Side-chain swaps in a nanobody directed at UPF0102 protein CMI26_00155

The surface covered by this nanobody (VHH) consists mainly of β-strands and adjoining loops of UPF0102 protein CMI26_00155, from an Opitutae bacterium. It mixes acidic side chains with histidines and hydrophobic groups. All structures and outcomes here are computed rather than measured, with binding judged from the predicted interfaces.

Target sequence: MALKSWLDQTLLQRFIESIYWRIIGLSNDANRAERGRYGEWLSCRFLKGKGYYVLFANWRNPKDRRDEIDLICKDKEVLVFVEVRARSTSSLVSGYDSLTPRKRRALLRACKSYLNQRKQRPKHFRLDIIEVDLPAGTEGKPEIFHHENIALFPHRFH

Starting binder sequence: QVQLVESGGGLVQAGDSLRLACAASGITLGTASVGWFRQAPGKEREYIARISYSDGRAYYADSVKGRYTISRDNAKNTAYLQMNSLKPEDTANYYCAARPPSSNPTYGGFSAYWGQGTQVTVSS

Modelled complex:
């Protein structure tokens, strides 16, 4: 199978997946990867509904592919980096959720890489987190919790 | 400040009913997802029921389906858990929790708001 043919099959599968999600929702037997993609898809739609302009979904640094950002958006003149966390309803309330020091360092590095690759650094930017609760089966609709302006950037970086 | 205060716990006999209340201040429960959880001694905290902000409907864990009813009185800013046909296995500390759909945390973390709990003890 040629690489181009394999990529075309993947793009077709993502397209079919999005149609399925729009009509039916998330499959009851979805694995962790599909649940993550669904959460990101829902978050993108949610932010567009709030009037955000989505610049990138699943951005990867062309110079270092380990740098990745789930969504990059604009809220009016503010550049918004978005980390999406998909969760089951039962895990929603098991404890306090925060970014681990490792995840914070990875996000900071990725966001700095994006900012440094702009011809002109945006004056205003922030990190938001979206939690997406994904209930099993017919146990209700997904729920989105939007946490704006999570502390990530050192004060002097602005 | 957000505060959730559970009440209505106590000692009852198997087969009895009990109604728990969760009074909220600093948050409007009518616009949040509200849930009930319990923790028996030596066990992990267990989800019981919720009212989702997204559709306004109630949902239940299988262990309590048909016996428990969650409700909310928006005028009193209070959520309730009606527990019927209680069993000794229902003995636990019962907590309510609430999550608003949007927040602006100042210290880089985020979580649901929790009450302190109310004890329910069901004797055989």
């Amino acid at each position: 199978m040629a690489l181009k043919s394999w990529l075309d099959q993947t793009l077709l599968q993502r397209f079919i997946e999005s149609i399925y999600w729009r009509i039916i929702g998330l499959s009851n037997d979805a694995n962790r990867a599909e649940r993550g993609r669904y959460g990101e898809w829902l978050s993108c739609r949610f932010l567009k509904g709030k009037g955000y302009y989505v610049l990138f979904a699943n951005w990867r640094n062309p110079k270092d592919r380990r740098d990745e950002i789930d969504l990059i958006c604009k809220d009016k003149e503010v550049l918004v980096f978005v980390e999406v966390r998909a969760r089951s309803t039962s895990s929603l309330v098991s404890g306090y959720d925060s970014l681990t020091p490792r995840k914070r360092r990875a996000l900071l590095r990725a966001c700095k890489s994006y900012l440094n690759q702009r011809k002109q650094r945006p004056k205003h930017f922030r990190l938001d987190i979206i939690e997406v609760d994904l209930p099993a089966g017919t146990e209700g609709k997904p729920e989105i919790f939007h946490h704006e302006n999570i502390a990530l950037f050192p004060h002097r970086f602005h | 400040q957000v505060q959730l205060v559970e009440s209505g716990g106590g000692l009852v006999q198997a087969g009895d009913s009990l109604r728990l209340a969760c009074a909220a201040s600093g948050i409007t429960l009518g616009t949040a997802s509200v849930g009930w959880f319990r923790q028996a001694p030596g066990k992990e905290r267990e989800y019981i029921a919720r009212i989702s902000y997204s559709d306004g409907r109630a949902y239940y864990a299988d262990s309590v389906k048909g016996r428990y009813t969650i409700s909310r009185d928006n005028a009193k800013n209070t959520a309730y858990l009606q527990m019927n046909s209680l069993k000794p296995e229902d003995t636990a500390n019962y907590y309510c929790a609430a999550r608003p759909p949007s927040s602006n945390p100042t210290y880089g973390g985020f979580s649901a708001y929790w009450g302190q709990g109310t004890q329910v003890t069901v004797s055989s």

At the start, the binder's CDR3 loop hydrogen-bonds to the backbone of target H146 and E148, while CDR2 lies along target E139 to F145. Each mutant is made from the running best and compared with it. Swap positions always refer to the binder.

1. R to Y at position 50 with F to Y at position 110 gives a large predicted regression from the running best. Before the swaps, binder R50 rests against target T89 and hydrogen-bonds to the backbone of target E139, while binder F110 contacts target D97, I129 and H147. The mutant cannot be placed reliably on the target. Losing the arginine or burying a new hydroxyl could be responsible, but the two effects are not separated.

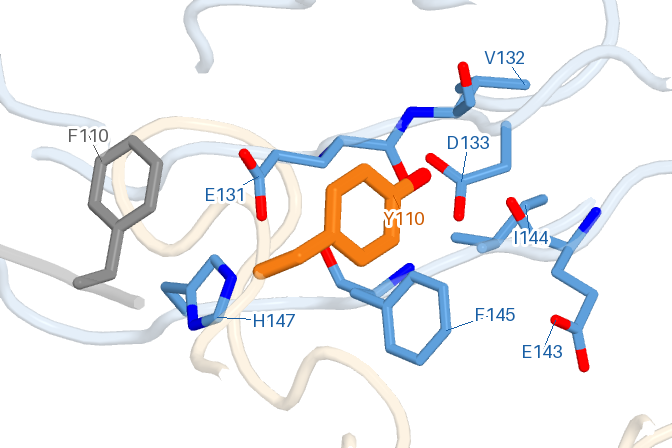
F to Y at position 110, overlaid on the earlier pose, with the old side chain gray, the new one orange and target residues including E131, F145 and H147 blue. These views use one predicted model apiece and draw its polar contacts as dashes; some don't hold up in repeat predictions, and the text doesn't count them.

2. The sequence containing Y to F at position 107 is predicted to bind with about the same tightness. Binder Y107 only grazes target Y96, and the phenylalanine similarly grazes target A151, suggesting that the hydroxyl contributes little. Elsewhere, binder W114 gains contact with target S94, and binder S52 loses contact with target E143. The swap is not kept.

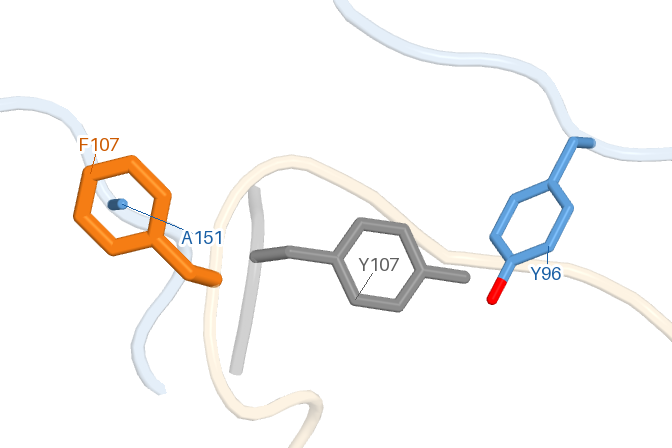
Y to F at position 107, with target Y96 and A151.

3. For this binder, R to G at position 50 greatly hinders predicted binding. Glycine removes the side chain that reaches target T89 and the E139 backbone, and no dependable binding arrangement emerges. This lone swap suggests that the arginine matters, although glycine's flexibility could also unsettle the binder itself. The starting design remains the running best.

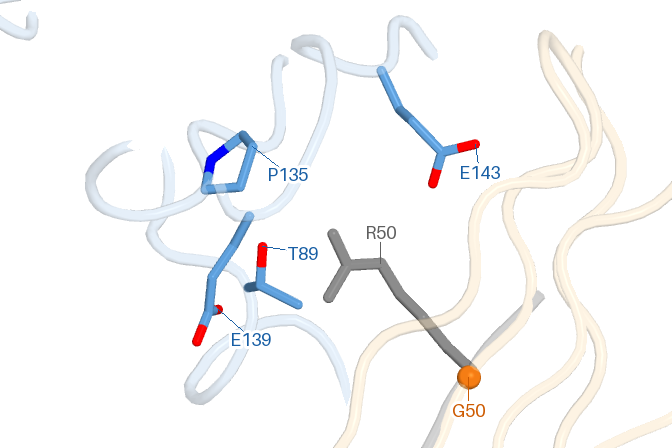
R to G at position 50, overlaid on the earlier pose beside target T89, E139 and E143.

4. S to T at position 102 is a predicted improvement on the running best. The serine hydrogen-bonds to the backbone of target H146, whereas the threonine bonds to target K50, in a helix, and rests against target E148. Threonine keeps a hydroxyl and adds a methyl group, which may let it combine polar bonding with closer packing. Binder R50 and W114 also gain contact with target L92 and S94, respectively. The swap is carried forward.

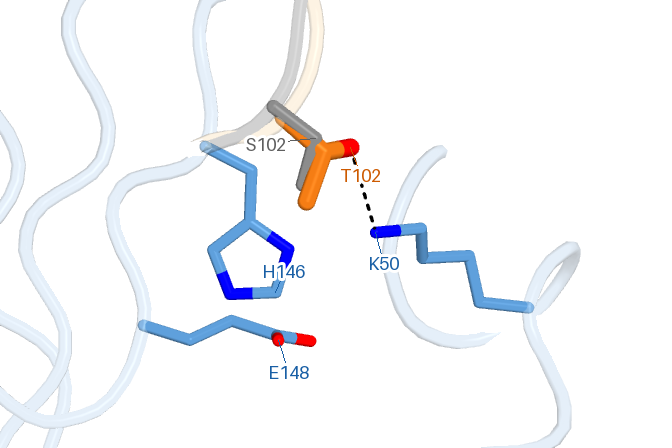
S to T at position 102, with target K50, H146 and E148.

5. The sequence containing Y to S at position 59 and P to S at position 105 is predicted to bind more loosely. Binder Y59 covers target E139 and G140, whereas the short serine makes no lasting contact. At position 105, packing against target H147 and I150 gives way to a main-chain hydrogen bond with target E148. Binder R50 gains a salt bridge to target D133, but binder R50 and R99 both lose contact with target L92. Loss of the aromatic ring is a plausible cause, and the pair is dropped.

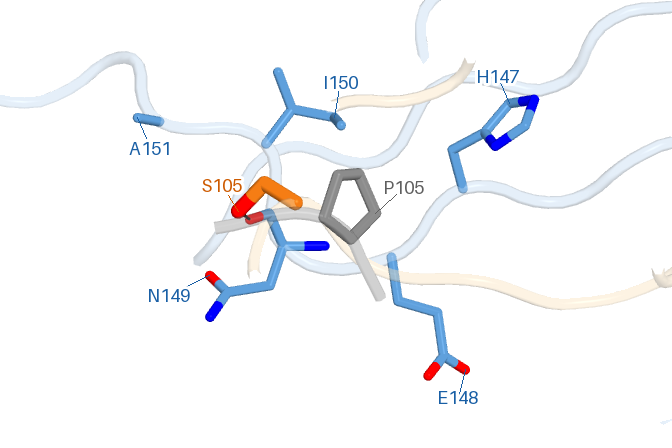
P to S at position 105, with target H147, E148 and I150.

6. For this binder, S to V at position 54 with P to S at position 105 helps predicted binding. Binder S54 hydrogen-bonds to target E143, while the valine instead nestles against target K141 and E143, perhaps using the nonpolar stems of these charged side chains. Binder S105 gives up the proline's packing and only brushes target E148 and N149. Target E143 also changes partners, losing binder Y53 but gaining a salt bridge with binder R50 and a hydrogen bond with binder S52. Both swaps are carried forward, with neither credited alone.

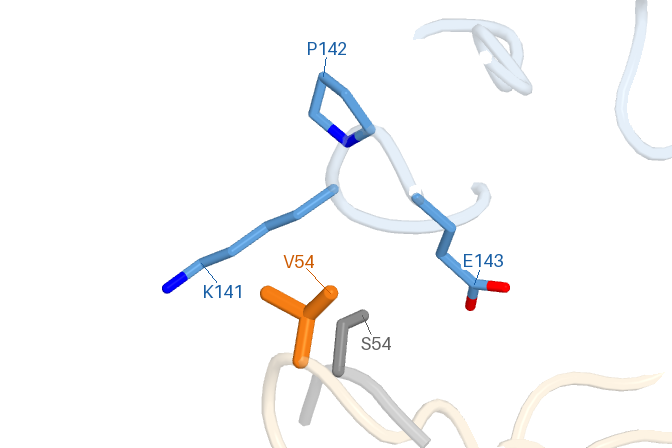
S to V at position 54, with target K141, P142 and E143.

7. Y to R at position 53 with D to I at position 55 produces a large computed regression. Binder Y53 lies against target F145 and hydrogen-bonds to the backbone of target I144, while binder D55 scarcely reaches target K141. The mutant has no reliable placement. Losing the more engaged tyrosine seems the likelier cause, but the swaps are not tested separately, and neither is kept.

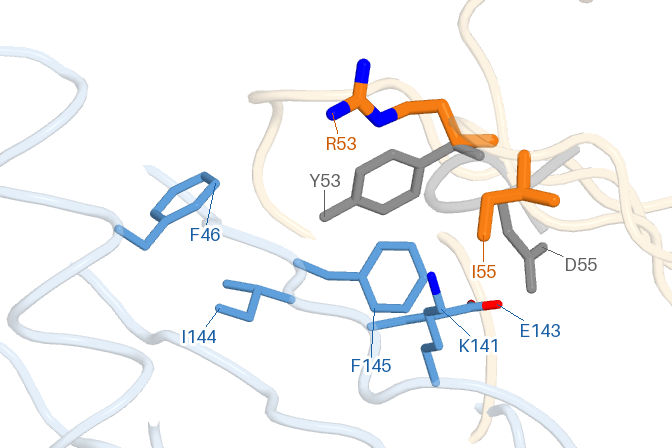
Y to R at position 53 and D to I at position 55, overlaid on the earlier pose near target K141, I144 and F145.

8. The sequence containing R to P at position 99 and F to S at position 110 is expected to bind far more loosely. Despite the nearby positive charge of target R87, binder R99 forms salt bridges with target E131 and D133, and it also contacts target F145. Binder F110 sits among target Y96, I129, H147 and I150. No convincing complex is found for the mutant, plausibly because charge pairing and hydrophobic burial are removed together. Both swaps are discarded.

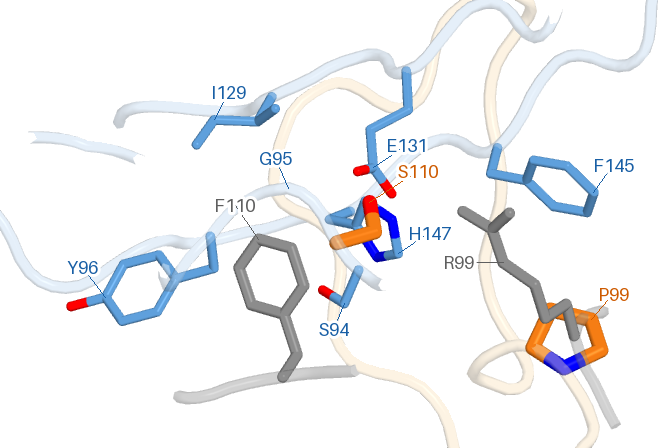
R to P at position 99 and F to S at position 110, overlaid on the earlier pose near target Y96, I129, E131 and F145.

9. For this binder, P to H at position 101 greatly hinders modelled binding. The histidine retains the proline's main-chain hydrogen bond with target H146, adds packing against target F46 and I144, and bonds to the I144 backbone. These added contacts do not explain the decline. The proline stays in the running best.

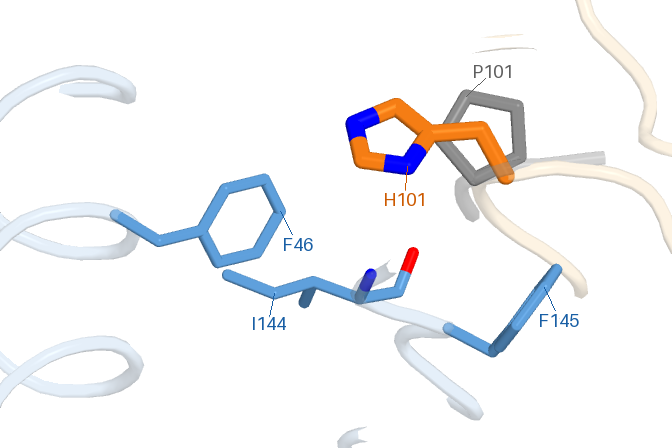
P to H at position 101, with target F46, I144 and F145.

10. Y to D at position 53 with Y to I at position 59 is a large predicted regression. The swaps remove the rings that cover target F145 and target E139 and G140, and the mutant's placement becomes uncertain. Aspartate also brings negative charge toward target E143, which may add repulsion to the lost packing. The pair is not retained.

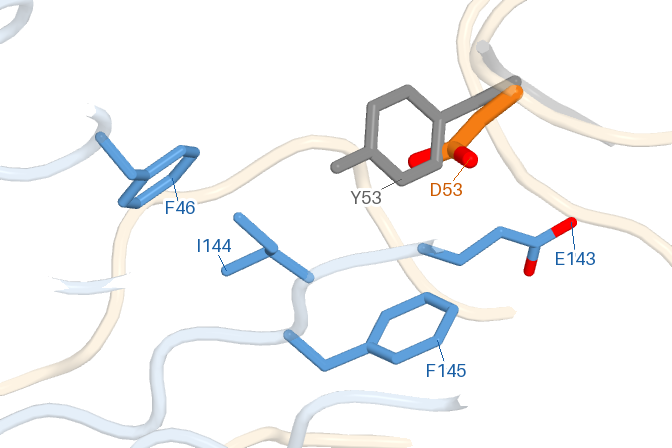
Y to D at position 53, overlaid on the earlier pose beside target E143, I144 and F145.

11. The sequence containing S to G at position 111 binds with essentially unchanged predicted tightness. The serine makes only glancing contact with target S94, as does the glycine with target S94 and H147, so this side chain appears dispensable. Binder R50 regains contact with target L92, but the running best is not replaced.

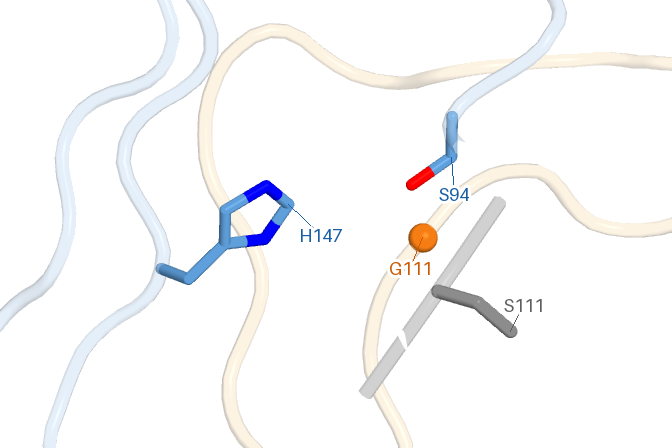
S to G at position 111, with target S94 and H147.

12. For this binder, V to Y at position 54 strongly hinders predicted binding. Valine contacts target K141 and E143, whereas tyrosine keeps only K141, and binder R50 loses its hydrogen bond to the backbone of target E139. The ring may be too bulky to let CDR2 settle against this target loop. Valine is retained.

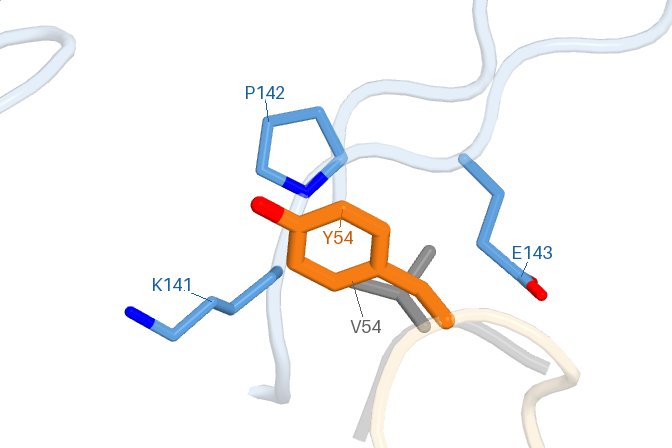
V to Y at position 54, with target K141, P142 and E143.

13. S to H at position 103 brings essentially no predicted change from the running best. The serine's hydrogen bond to target H147 disappears, but the main-chain bonds with target H146 and E148 persist. Binder S105 gains contact with target I150, and binder T106 bonds to target N149. Backbone pairing may therefore matter more here than the hydroxyl. The swap is not adopted.

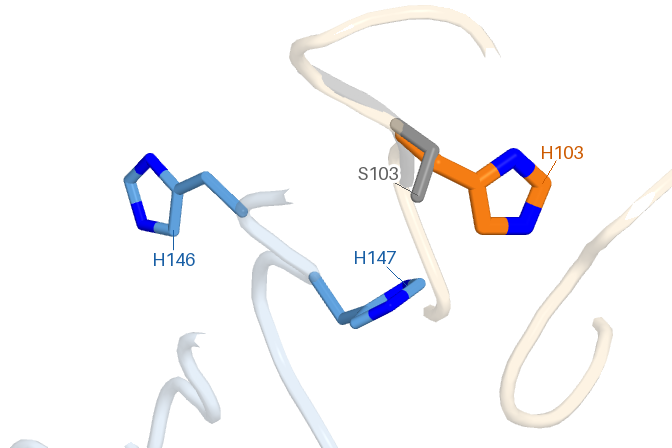
S to H at position 103, with target H146 and H147.

14. The sequence containing T to Y at position 102 and S to P at position 103 is predicted to bind much more loosely. Binder Y102 loses the threonine's contacts with target K50 and E148 and merely skims target H146. Binder P103 touches target H147 but lacks the main-chain bonds to target H146 and E148. Proline has no amide hydrogen to donate, which probably disrupts strand pairing, although the tyrosine may contribute to the loss. Neither swap is kept.

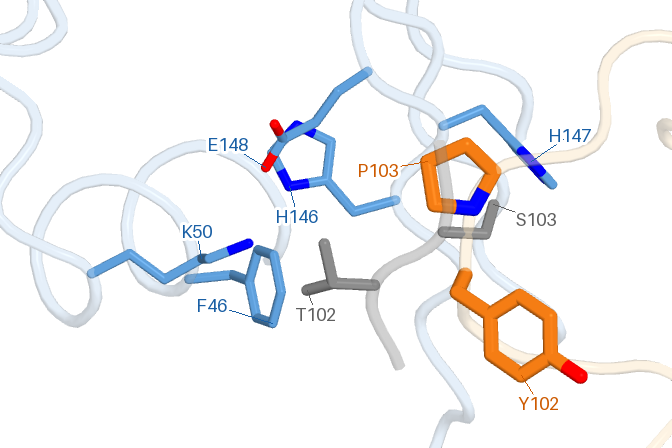
T to Y at position 102 and S to P at position 103, with target K50, H146, H147 and E148.

15. For this binder, P to R at position 101 with S to R at position 103 helps computed binding. The main-chain bonds with target H146 and E148 survive. Binder R101 adds packing against target F46, and binder R103 leans on target H147 in place of the serine's hydrogen bond. Binder T102 also gains contact with target H146, and binder S105 with target H147 and I150. Flexible arginine may fit position 101 better than a histidine ring, but its effect is not isolated. Both swaps are carried forward.

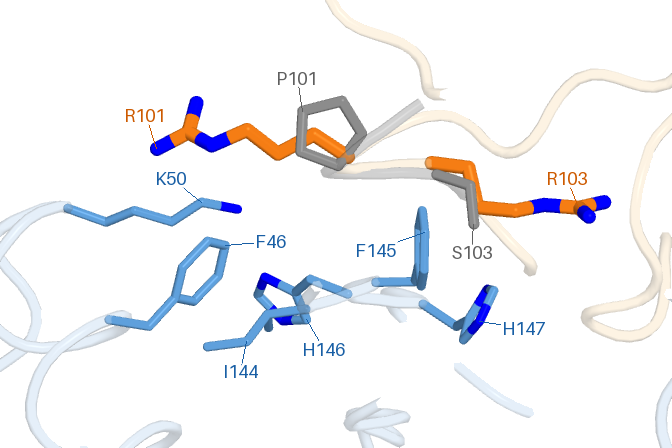
P to R at position 101 and S to R at position 103, with target F46, H146 and H147.

16. V to L at position 54 with Y to H at position 59 gives a large predicted regression. Neither new residue holds a steady contact, so packing against target K141 and E143, and against target E139 and G140, is lost at these positions. The binder shifts, and its S33 and R50 lose their hydrogen bonds to target E143 and E139, respectively. The CDR2 fit appears sensitive to side-chain shape, though either swap could be responsible. The pair is discarded.

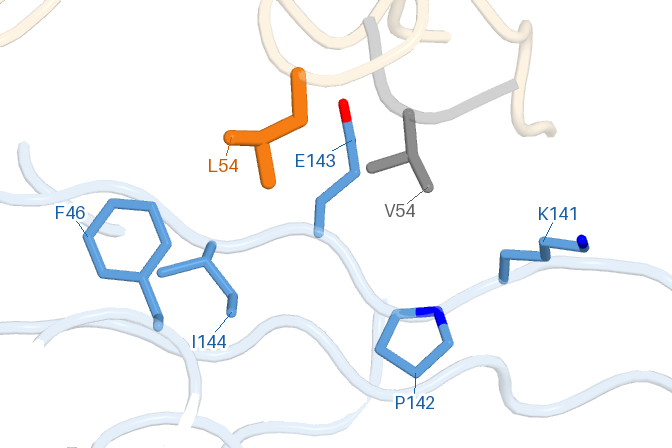
V to L at position 54, with target K141, P142, E143 and I144.

The best design overall is mutant 15, which has a confidently modelled interface and is predicted to bind far better than the start. It carries S to V at position 54, P to R at position 101, S to T at position 102, S to R at position 103 and P to S at position 105.

Final binder sequence: QVQLVESGGGLVQAGDSLRLACAASGITLGTASVGWFRQAPGKEREYIARISYVDGRAYYADSVKGRYTISRDNAKNTAYLQMNSLKPEDTANYYCAARPRTRNSTYGGFSAYWGQGTQVTVSS

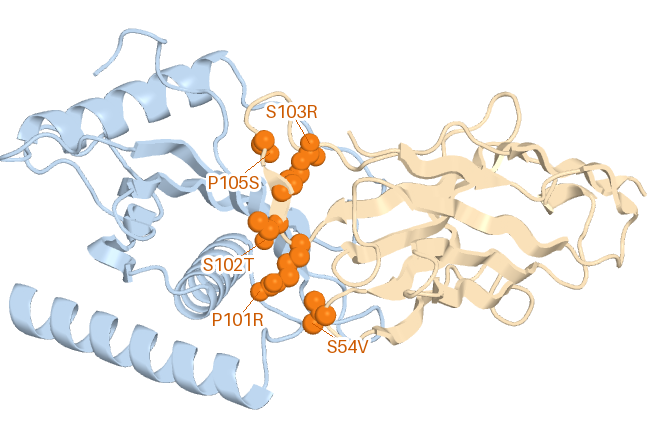
The final complex, with the target pale blue, the binder pale orange and side chains that differ from the start as orange spheres.

The predictions favor a binder whose CDR3 backbone pairs with target H146 and E148. Along this stretch, they favor threonine at position 102 for target K50 and, as a pair, arginines at positions 101 and 103 against target F46 and H147. Binder R99 supplies positive charge for target E131 and D133, and binder F110 supplies a hydrophobic ring near target I129 and I150. In CDR2, the preferred arrangement has arginine at position 50 for target E139 and E143, tyrosines at positions 53 and 59, and a compact valine at position 54, although several of these preferences rest on paired swaps. The swaps tried at positions 107 and 111 matter little. The predictions disfavor removing binder R50 or placing tyrosine at position 54 or histidine at position 101, as well as combinations that remove the CDR2 tyrosines, replace binder R99 and F110, or put proline at position 103.